# Replacements in a minibinder against Immunity protein 21

The target is Immunity protein 21 from Raineyella, or possibly one domain of it.

Target sequence: MDVPDEDMPPTPDDDLLALVAAVLSRAQDREAAAVVSDGDERYEVAVAPGDRWVVQASSTEWIGTGDSVVSYETQLAAGARQRTEEFPPGWYHPALALLWPHLLPVWGRLGDEYRPARIIDGLNGPAGIVCEALDAPVVGGESLGPWAHVLLNDDLRITLVELEQRTWTLLDIHE

Starting binder: SDEERKKIFREILLEYAPYDIIAGFRQLYAYLAAEGDEEGIELLPEVFKEIYKEVRREYRRRR

Backbone model:
């Protein structure tokens, strides 16, 4: 990809960056539990300081201990739990992203797929963020997408993420 | 002063910039919160915005 020096991107909007900082601050390293859905399945999610977390689906439980992640079959008829998989370092279950927004690949970091592009305005302040794919083709000065959407409640908690044809929804939360 | 504090925050965030400025912001915020430093927390978003713009510009230039 060739971007001439004289075509440097415009300075990001200060209001947008302030919103990003506020969203990331809300989910700082503290205990929380939630129920989220990806449209097909419900997940019970819990997070705690020290990069510790649990995600429970109907038959599988994933546990992050700070250093590693393992999964277990749950609800077996004999009551026994069987370890099913180990994951590479730094893996997180996607259901965690509504509680830990920094896990979303939408913040324009090196290695992310999207960047924040504009605020979605609501009646009582910002209601979300539209995120634009970093490698999106540009035709006539307009990006062709794809886009991601991060929706927020009045307290700036993420309540919905639309990313790559999948929608994650926050159904309930306790903090 | 506020300006001296911002310079310190800038230096800290720049230590993380080659890797992940979000991680740096989160760690600094958590430290300030644990110390009960509400004034520091109020200054942090301005510093974050400045550093974010610098880092994003560098990534876009393909250095």
């Amino acid at each position: 990809m060739d971007v001439p020096d004289e075509d440097m991107p415009p300075t990001p909007d200060d209001d947008l960056l302030a919103l990003v900082a506020a969203v990331l601050s809300r989910a700082q390293d503290r205990e929380a539990a939630a129920v989220v859905s990806d449209g097909d399945e419900r997940y019970e999610v819990a997070v705690a300081p020290g990069d510790r977390w649990v995600v429970q689906a109907s038959s599988t439980e994933w546990i992050g201990t700070g250093d590693s992640v393992v999964s277990y079959e749950t609800q077996l008829a004999a009551g026994a739990r069987q370890r099913t998989e180990e994951f590479p370092p730094g893996w997180y279950h996607p259901a965690l992203a509504l509680l830990w927004p920094h896990l979303l690949p939408v913040w324009g970091r090196l290695g992310d797929e999207y960047r924040p592009a504009r605020i979605i305005d609501g009646l009582n302040g910002p209601a979300g963020i539209v995120c634009e794919a970093l490698d999106a083709p540009v035709v006539g000065g307009e990006s062709l997408g794809p886009w991601a959407h991060v929706l927020l409640n009045d307290d700036l908690r993420i309540t919905l993420v639309e990313l790559e044809q999948r929608t994650w929804t926050l159904l309930d939360i306790h903090e | 002063s506020d300006e001296e504090r911002k310079k310190i925050f800038r230096e800290i965030l720049l230590e993380y910039a080659p890797y992940d400025i979000i991680a740096g912001f989160r760690q600094l915020y958590a430290y300030l919160a644990a110390e009960g430093d509400e004034e520091g927390i109020e200054l942090l978003p301005e510093v974050f915005k400045e550093i974010y713009k610098e880092v994003r510009r560098e990534y876009r230039r393909r250095r």

All structures, and all effects on binding, are computed rather than measured.

## Valine in place of Tyr52

Q: The binder's Tyr52 rests on target Leu17 and hydrogen-bonds to the Trp107 backbone. Is the valine mutant stronger or weaker than its parent, the best design so far?

A: Weaker, by prediction. No reliable pose emerges, but valine presumably lacks the reach for either contact.

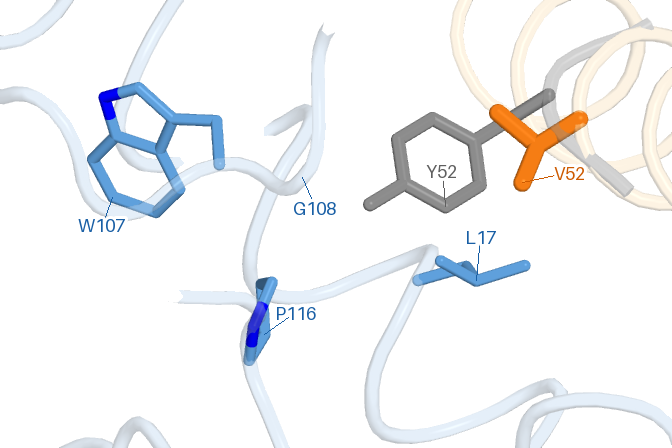
Valine (orange) in place of Tyr52 (gray), overlaid on the parent's pose, with target residues including Leu17 and Trp107 in blue. In every panel, a dashed line is a polar contact in that particular model; the text counts only contacts that most of the models share.

## Histidine in place of Ile22

Q: The binder's Ile22 nestles among target Leu24, His102, Trp107 and Arg109. Does histidine here enhance binding?

A: No, it reduces predicted binding. The mutant cannot be placed confidently; a polar ring probably suits this largely greasy patch poorly.

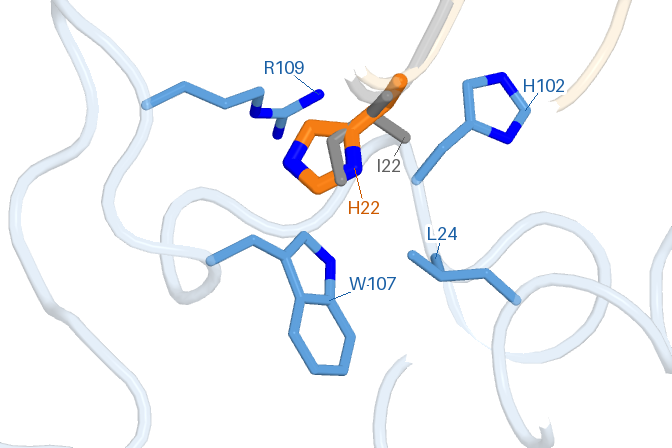
Histidine in place of Ile22, on the parent's pose, near target Leu24, His102, Trp107 and Arg109.

## Leucine in place of Arg26, arginine in place of Tyr52

Q: The binder's Arg26 hydrogen-bonds to target His102, while its Tyr52 meets target Leu17 and Trp107. True or false: with leucine and arginine respectively, it binds less tightly.

A: True, as modelled. The pose is uncertain, and either replacement could be responsible, since both remove a hydrogen-bonding residue.

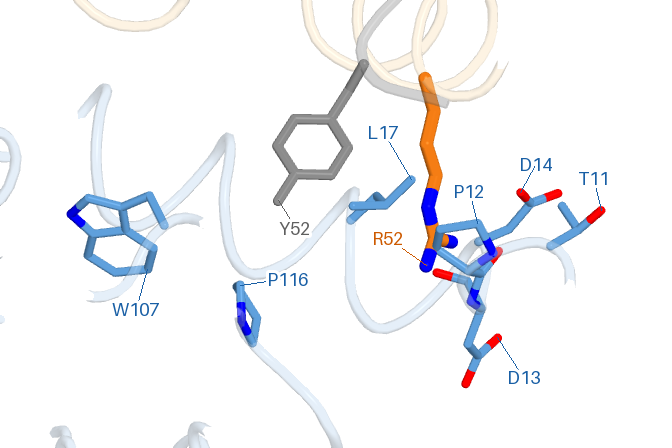
Arginine in place of Tyr52, on the parent's pose, near target Leu17 and Trp107.

## Glutamate in place of Pro18

Q: Pro18, in a binder loop, has no steady target contact. Would glutamate here hurt binding?

A: No, it should help greatly, and this mutant becomes the parent. Glu18 only grazes target Leu110, so contacts do not explain the gain. Longer-range attraction to the target's Arg109 is one possibility.

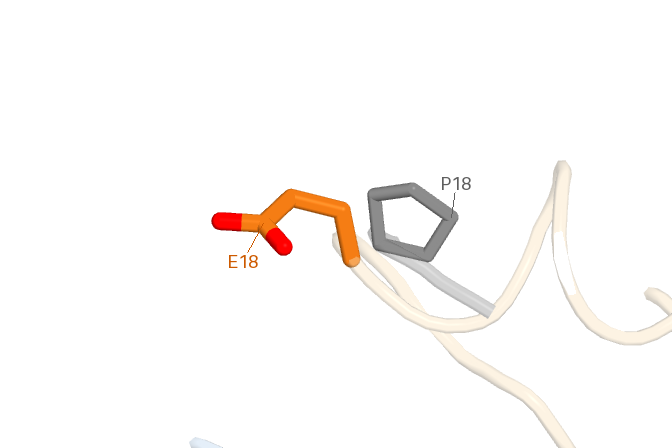
Glutamate in place of Pro18, with no target residue close enough to draw.

## Aspartate in place of Lys49

Q: The binder's Lys49 lies against Asp14, Leu17 and Ala18 on a target helix. Is aspartate here affinity-enhancing, affinity-reducing or neutral?

A: Strongly affinity-reducing in the prediction, with no dependable pose. Aspartate likely sacrifices lysine's long packing surface and repels the target's Asp14.

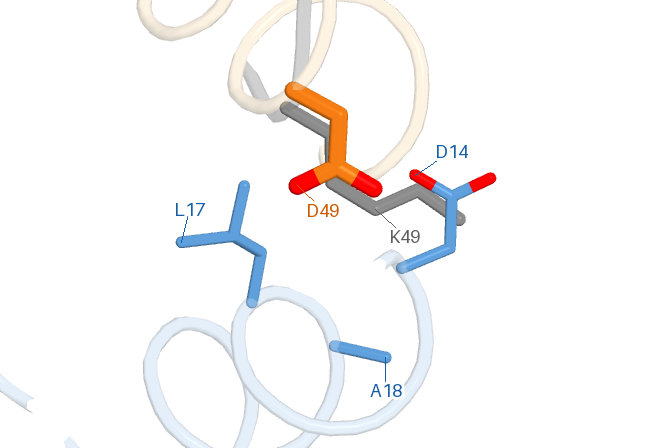
Aspartate in place of Lys49, on the parent's pose, near target Asp14, Leu17 and Ala18.

## Histidine in place of Arg26

Q: Arg26, in the binder's second helix, both presses against and hydrogen-bonds to target His102. Is the histidine mutant stronger or weaker?

A: Weaker, as computed. Histidine still touches His102 but loses the hydrogen bond, which may require arginine's reach.

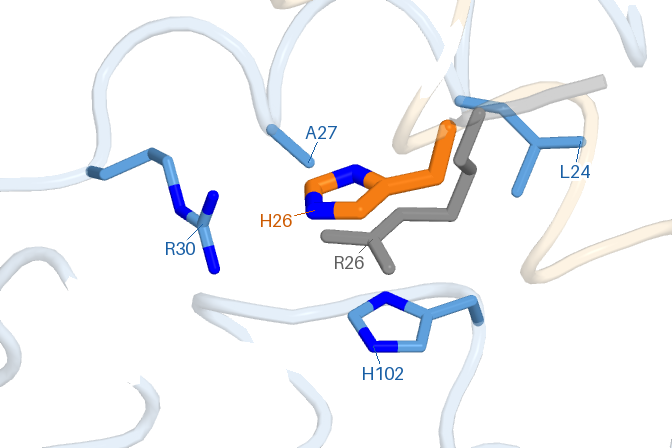
Histidine in place of Arg26, near target Leu24 and His102.

## Phenylalanine in place of Tyr59

Q: The binder's Tyr59 leans on Arg109 and Leu110 in a target loop. Does phenylalanine enhance binding?

A: No, predicted binding falls. Phe59 holds no steady contact, and the binder's Arg56 loses its packing against target Gly108. Tyrosine's hydroxyl may help seat the ring.

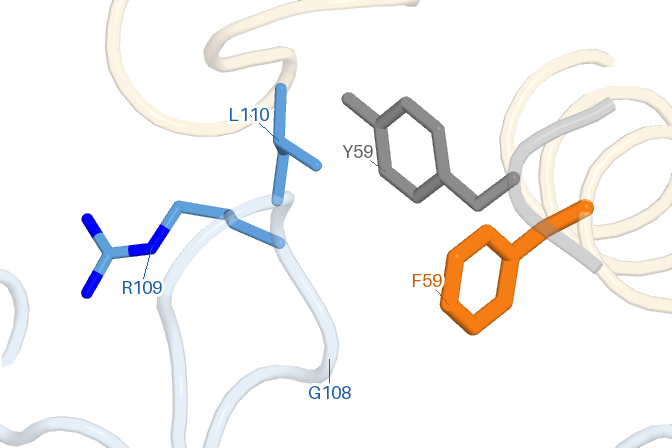
Phenylalanine in place of Tyr59, near target Gly108, Arg109 and Leu110.

## Alanine in place of Asp20, glutamine in place of Arg26

Q: The binder's Asp20 forms a salt bridge with target Arg109, and its Arg26 bonds to target His102. True or false: with alanine and glutamine respectively, it binds less tightly.

A: True, and the predicted loss is large. No trustworthy pose results. Alanine cannot form the bridge and glutamine is shorter than arginine, but their effects cannot be separated.

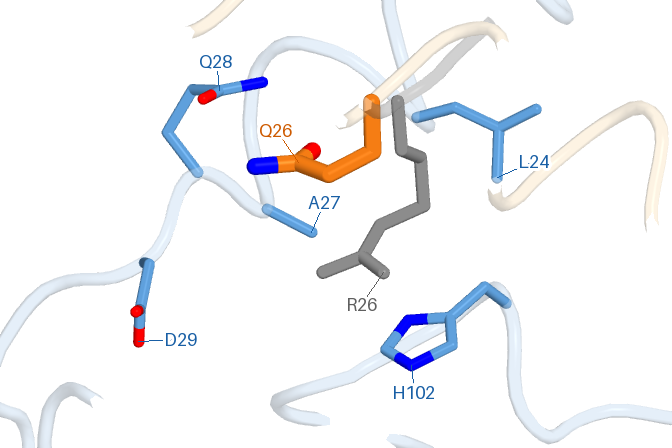
Glutamine in place of Arg26, on the parent's pose, near target Gln28 and His102.

## Arginine in place of Tyr59

Q: Return to the binder's Tyr59, against target Arg109 and Leu110. Would arginine hurt?

A: Yes, it is predicted to hurt. Arg59 hydrogen-bonds to the backbone of target Gly108, while the binder's Arg56 loses its hold there and its Arg63 approaches the like-charged target Arg115. The new bond apparently cannot repay these costs and the lost ring packing.

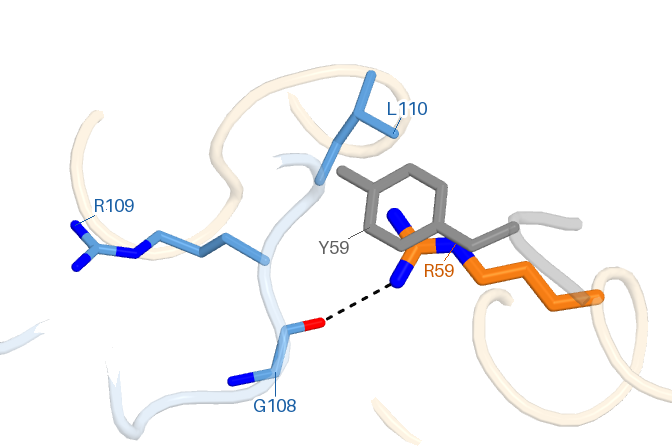
Arginine in place of Tyr59, near target Gly108, Arg109 and Leu110.

## Aspartate in place of Arg56

Q: Arg56, in the binder's third helix, touches target Gly108, bonds to its backbone and sits near target Arg115. How would you classify aspartate here: affinity-enhancing, affinity-reducing or neutral?

A: Affinity-enhancing, by prediction, and it is carried forward. Asp56 makes a salt bridge with target Arg115 and a hydrogen bond to Thr11, packing against both. The binder's Tyr52 and Lys53 also gain contacts with target Pro12 and Asp13 respectively. Turning repulsion into attraction probably explains the gain.

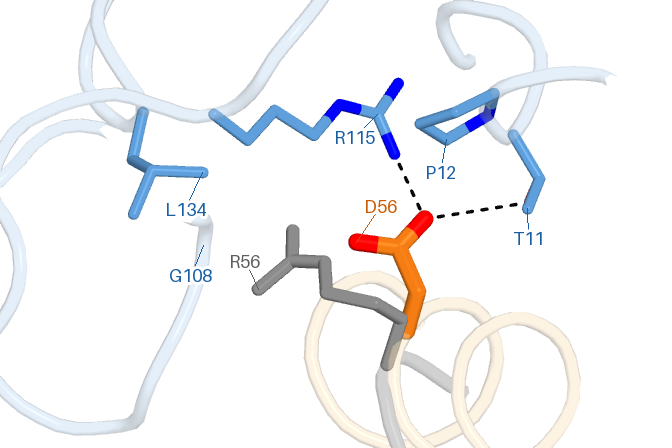
Aspartate in place of Arg56, near target Thr11, Gly108 and Arg115.

## Glutamate in place of Asp20, methionine in place of Ile21

Q: The binder's Asp20 pairs with target Arg109, which binder Ile21 only brushes. With glutamate and methionine respectively, is the mutant stronger or weaker?

A: Much weaker, as modelled. Glu20 keeps the bridge and Met21 settles against Arg109, yet contacts with target Gln28, Asp13 and Thr11 are lost, despite a new bond to the Pro9 backbone. The longer side chains may shift the binder, though neither can be blamed alone.

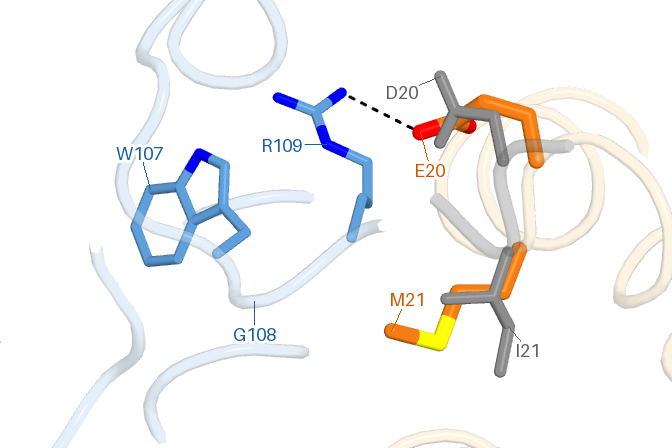
Glutamate and methionine in place of Asp20 and Ile21, near target Trp107, Gly108 and Arg109.

## Valine in place of Asp56

Q: The binder's Asp56 engages target Thr11 and Arg115. Does valine enhance binding?

A: No, it sharply reduces predicted binding. Val56 merely skims target Gly108, with no salt bridge or hydrogen bond. This suggests that aspartate contributes more than the removal of a positive charge.

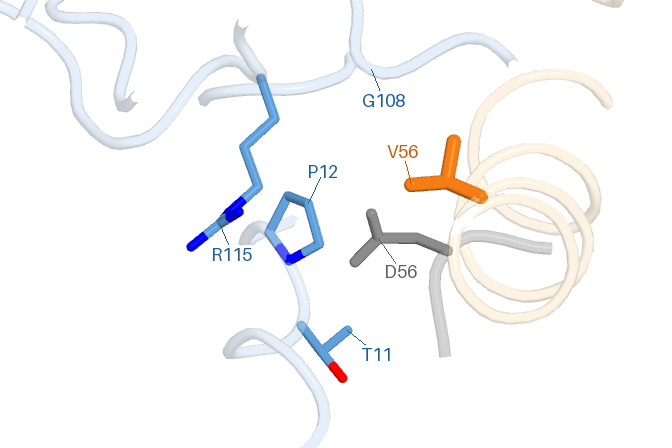
Valine in place of Asp56, near target Thr11, Gly108 and Arg115.

## Serine in place of Ala30, valine in place of Pro45

Q: The binder's Ala30 grazes target Gln28 and Asp29, and its Pro45 hardly reaches target Ala21. True or false: with serine and valine respectively, it binds less tightly.

A: False; it is predicted to bind more tightly, and both replacements join the parent. Ser30 hydrogen-bonds to Asp29 and Val45 sits against Ala21, though the binder's Phe25 loses contact with target Leu24. Removing proline may also steady the third helix. This mutant alone cannot apportion credit.

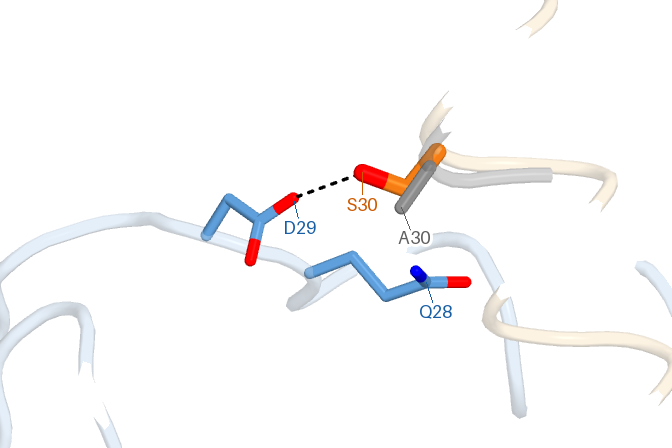
Serine in place of Ala30, near target Gln28 and Asp29.

## Alanine in place of Ser30

Q: The binder's Ser30 hydrogen-bonds to target Asp29. Would restoring alanine hurt?

A: No, likely no real effect, and the parent keeps serine. The bond disappears without evident cost, which points to Val45 as the source of the preceding gain.

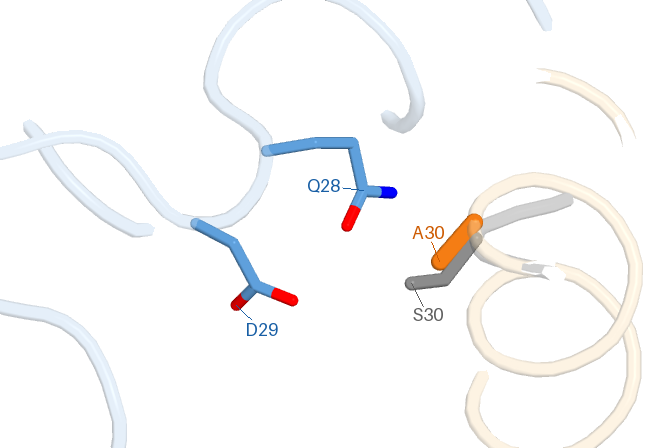
Alanine in place of Ser30, near target Gln28 and Asp29.

## Methionine in place of Glu18

Q: The binder's Glu18 lightly touches target Leu110. Is methionine affinity-enhancing, affinity-reducing or neutral?

A: Markedly affinity-reducing, as computed. Methionine makes the same faint contact, so packing offers no explanation. Since proline and methionine both fare far worse than glutamate, negative charge seems to matter more than simply removing proline.

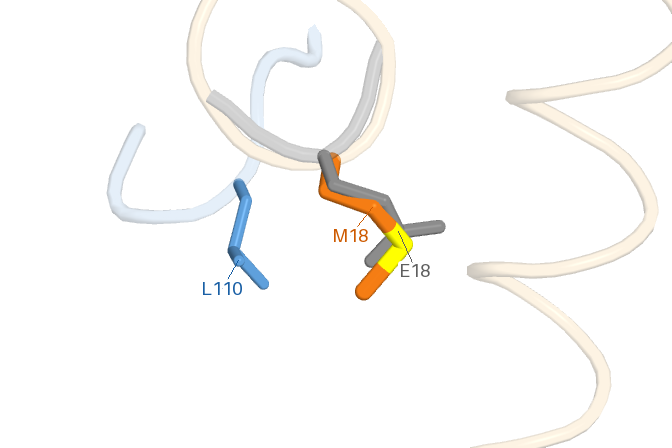
Methionine in place of Glu18, near target Leu110.

## Phenylalanine in place of Arg60, isoleucine in place of Arg63

Q: The binder's Arg60 contacts target Met8 and Leu134, close to the like-charged Arg115; binder Arg63 also meets Leu134. With phenylalanine and isoleucine respectively, is the mutant stronger or weaker?

A: Weaker, by prediction. Phe60 lies against target Met8, Pro9, Arg115 and Leu134, while Ile63 makes only glancing contacts. But the binder's Asp56 loses its bond to target Thr11, and its Tyr59 moves from target Leu110 to Leu134. Together, the replacements may disturb more than they add.

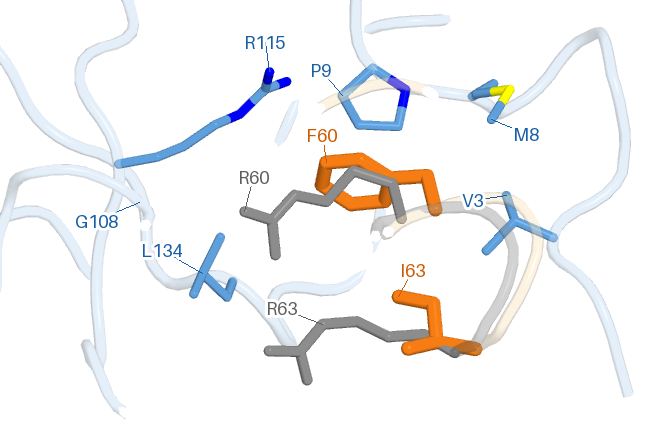
Phenylalanine and isoleucine in place of Arg60 and Arg63, near target Met8, Pro9, Arg115 and Leu134.

## Threonine in place of Arg5

Q: Arg5, in the binder's first helix, makes no lasting target contact. Does threonine enhance binding?

A: No, predicted binding is essentially unaltered, and the parent stays. Thr5 finds no steady partner either. Contacts with target Gln28 and Asp29 lapse elsewhere, suggesting that they contribute little.

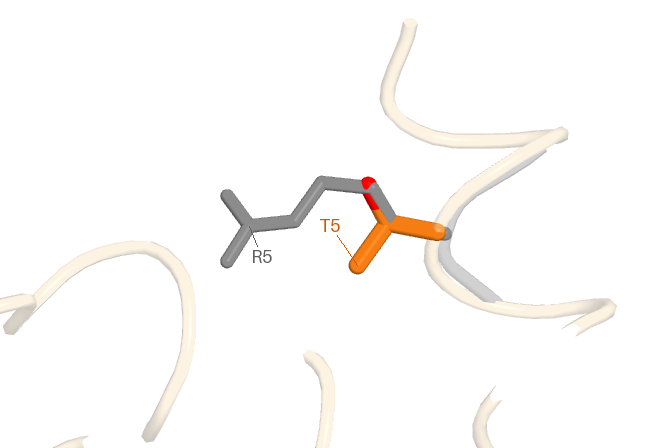
Threonine in place of Arg5, with no target residue close enough to draw.

## Methionine in place of Ser30

Q: The binder's Ser30 bonds to target Asp29. True or false: the methionine mutant binds less tightly.

A: False; modelled binding is roughly equal, and serine stays. Met30 just brushes target Gln28 and Asp29, and the binder's Arg26 loses its backbone bond to Gln28. This position appears tolerant.

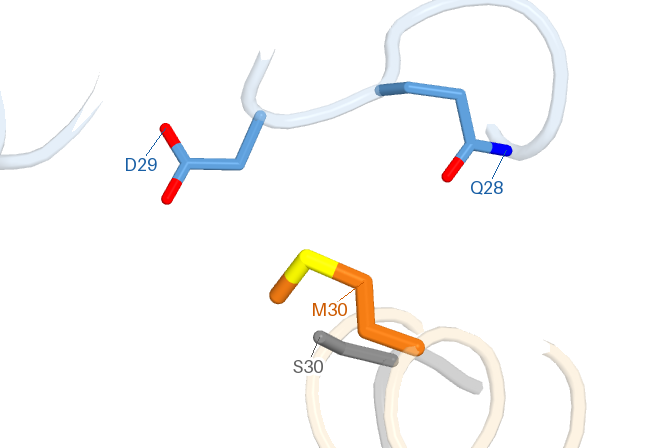
Methionine in place of Ser30, near target Gln28 and Asp29.

## What this target wants from a binder

The best design carries Glu18, Ser30, Val45 and Asp56, and is predicted to bind far better than the start.

Final sequence: SDEERKKIFREILLEYAEYDIIAGFRQLYSYLAAEGDEEGIELLVEVFKEIYKEVDREYRRRR

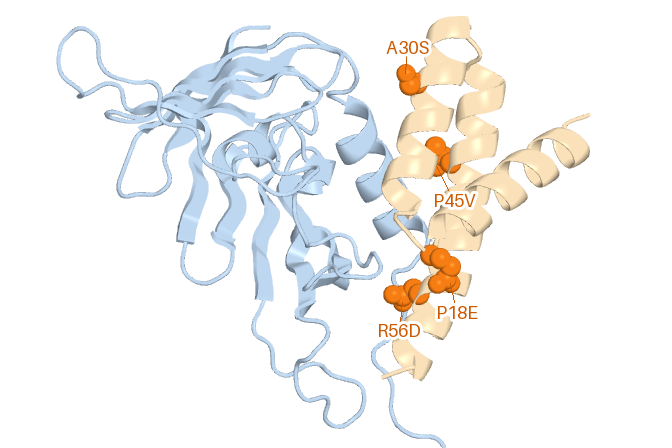
The final complex, with the target pale blue, the binder pale orange and side chains that differ from the start as orange spheres.

The predictions favor nonpolar packing at the centre: binder Ile22 against target Leu24 and Trp107, binder Val45 against target Ala21, and binder Tyr52 spanning target Leu17 and Trp107. The binder's Phe25, Tyr29, Phe48 and Lys53 also line the interface, but are untested.

Around this centre, they favor charges matched to the local surface. The binder does best with aspartate at 56 facing target Arg115, glutamate at 18, and lysine at 49 beside target Asp14. Its Asp20 pairs with target Arg109, although that position is only tested alongside other replacements. Arginine is preferred at binder position 26 and tyrosine at 59, while 5 and 30 tolerate the replacements tried.

The predictions disfavor a polar ring at 22, proline at 45, an acid at 49, a small side chain at 52, and loss of the acid at 18 or 56. They also caution against added bulk that makes new contacts at the expense of existing ones.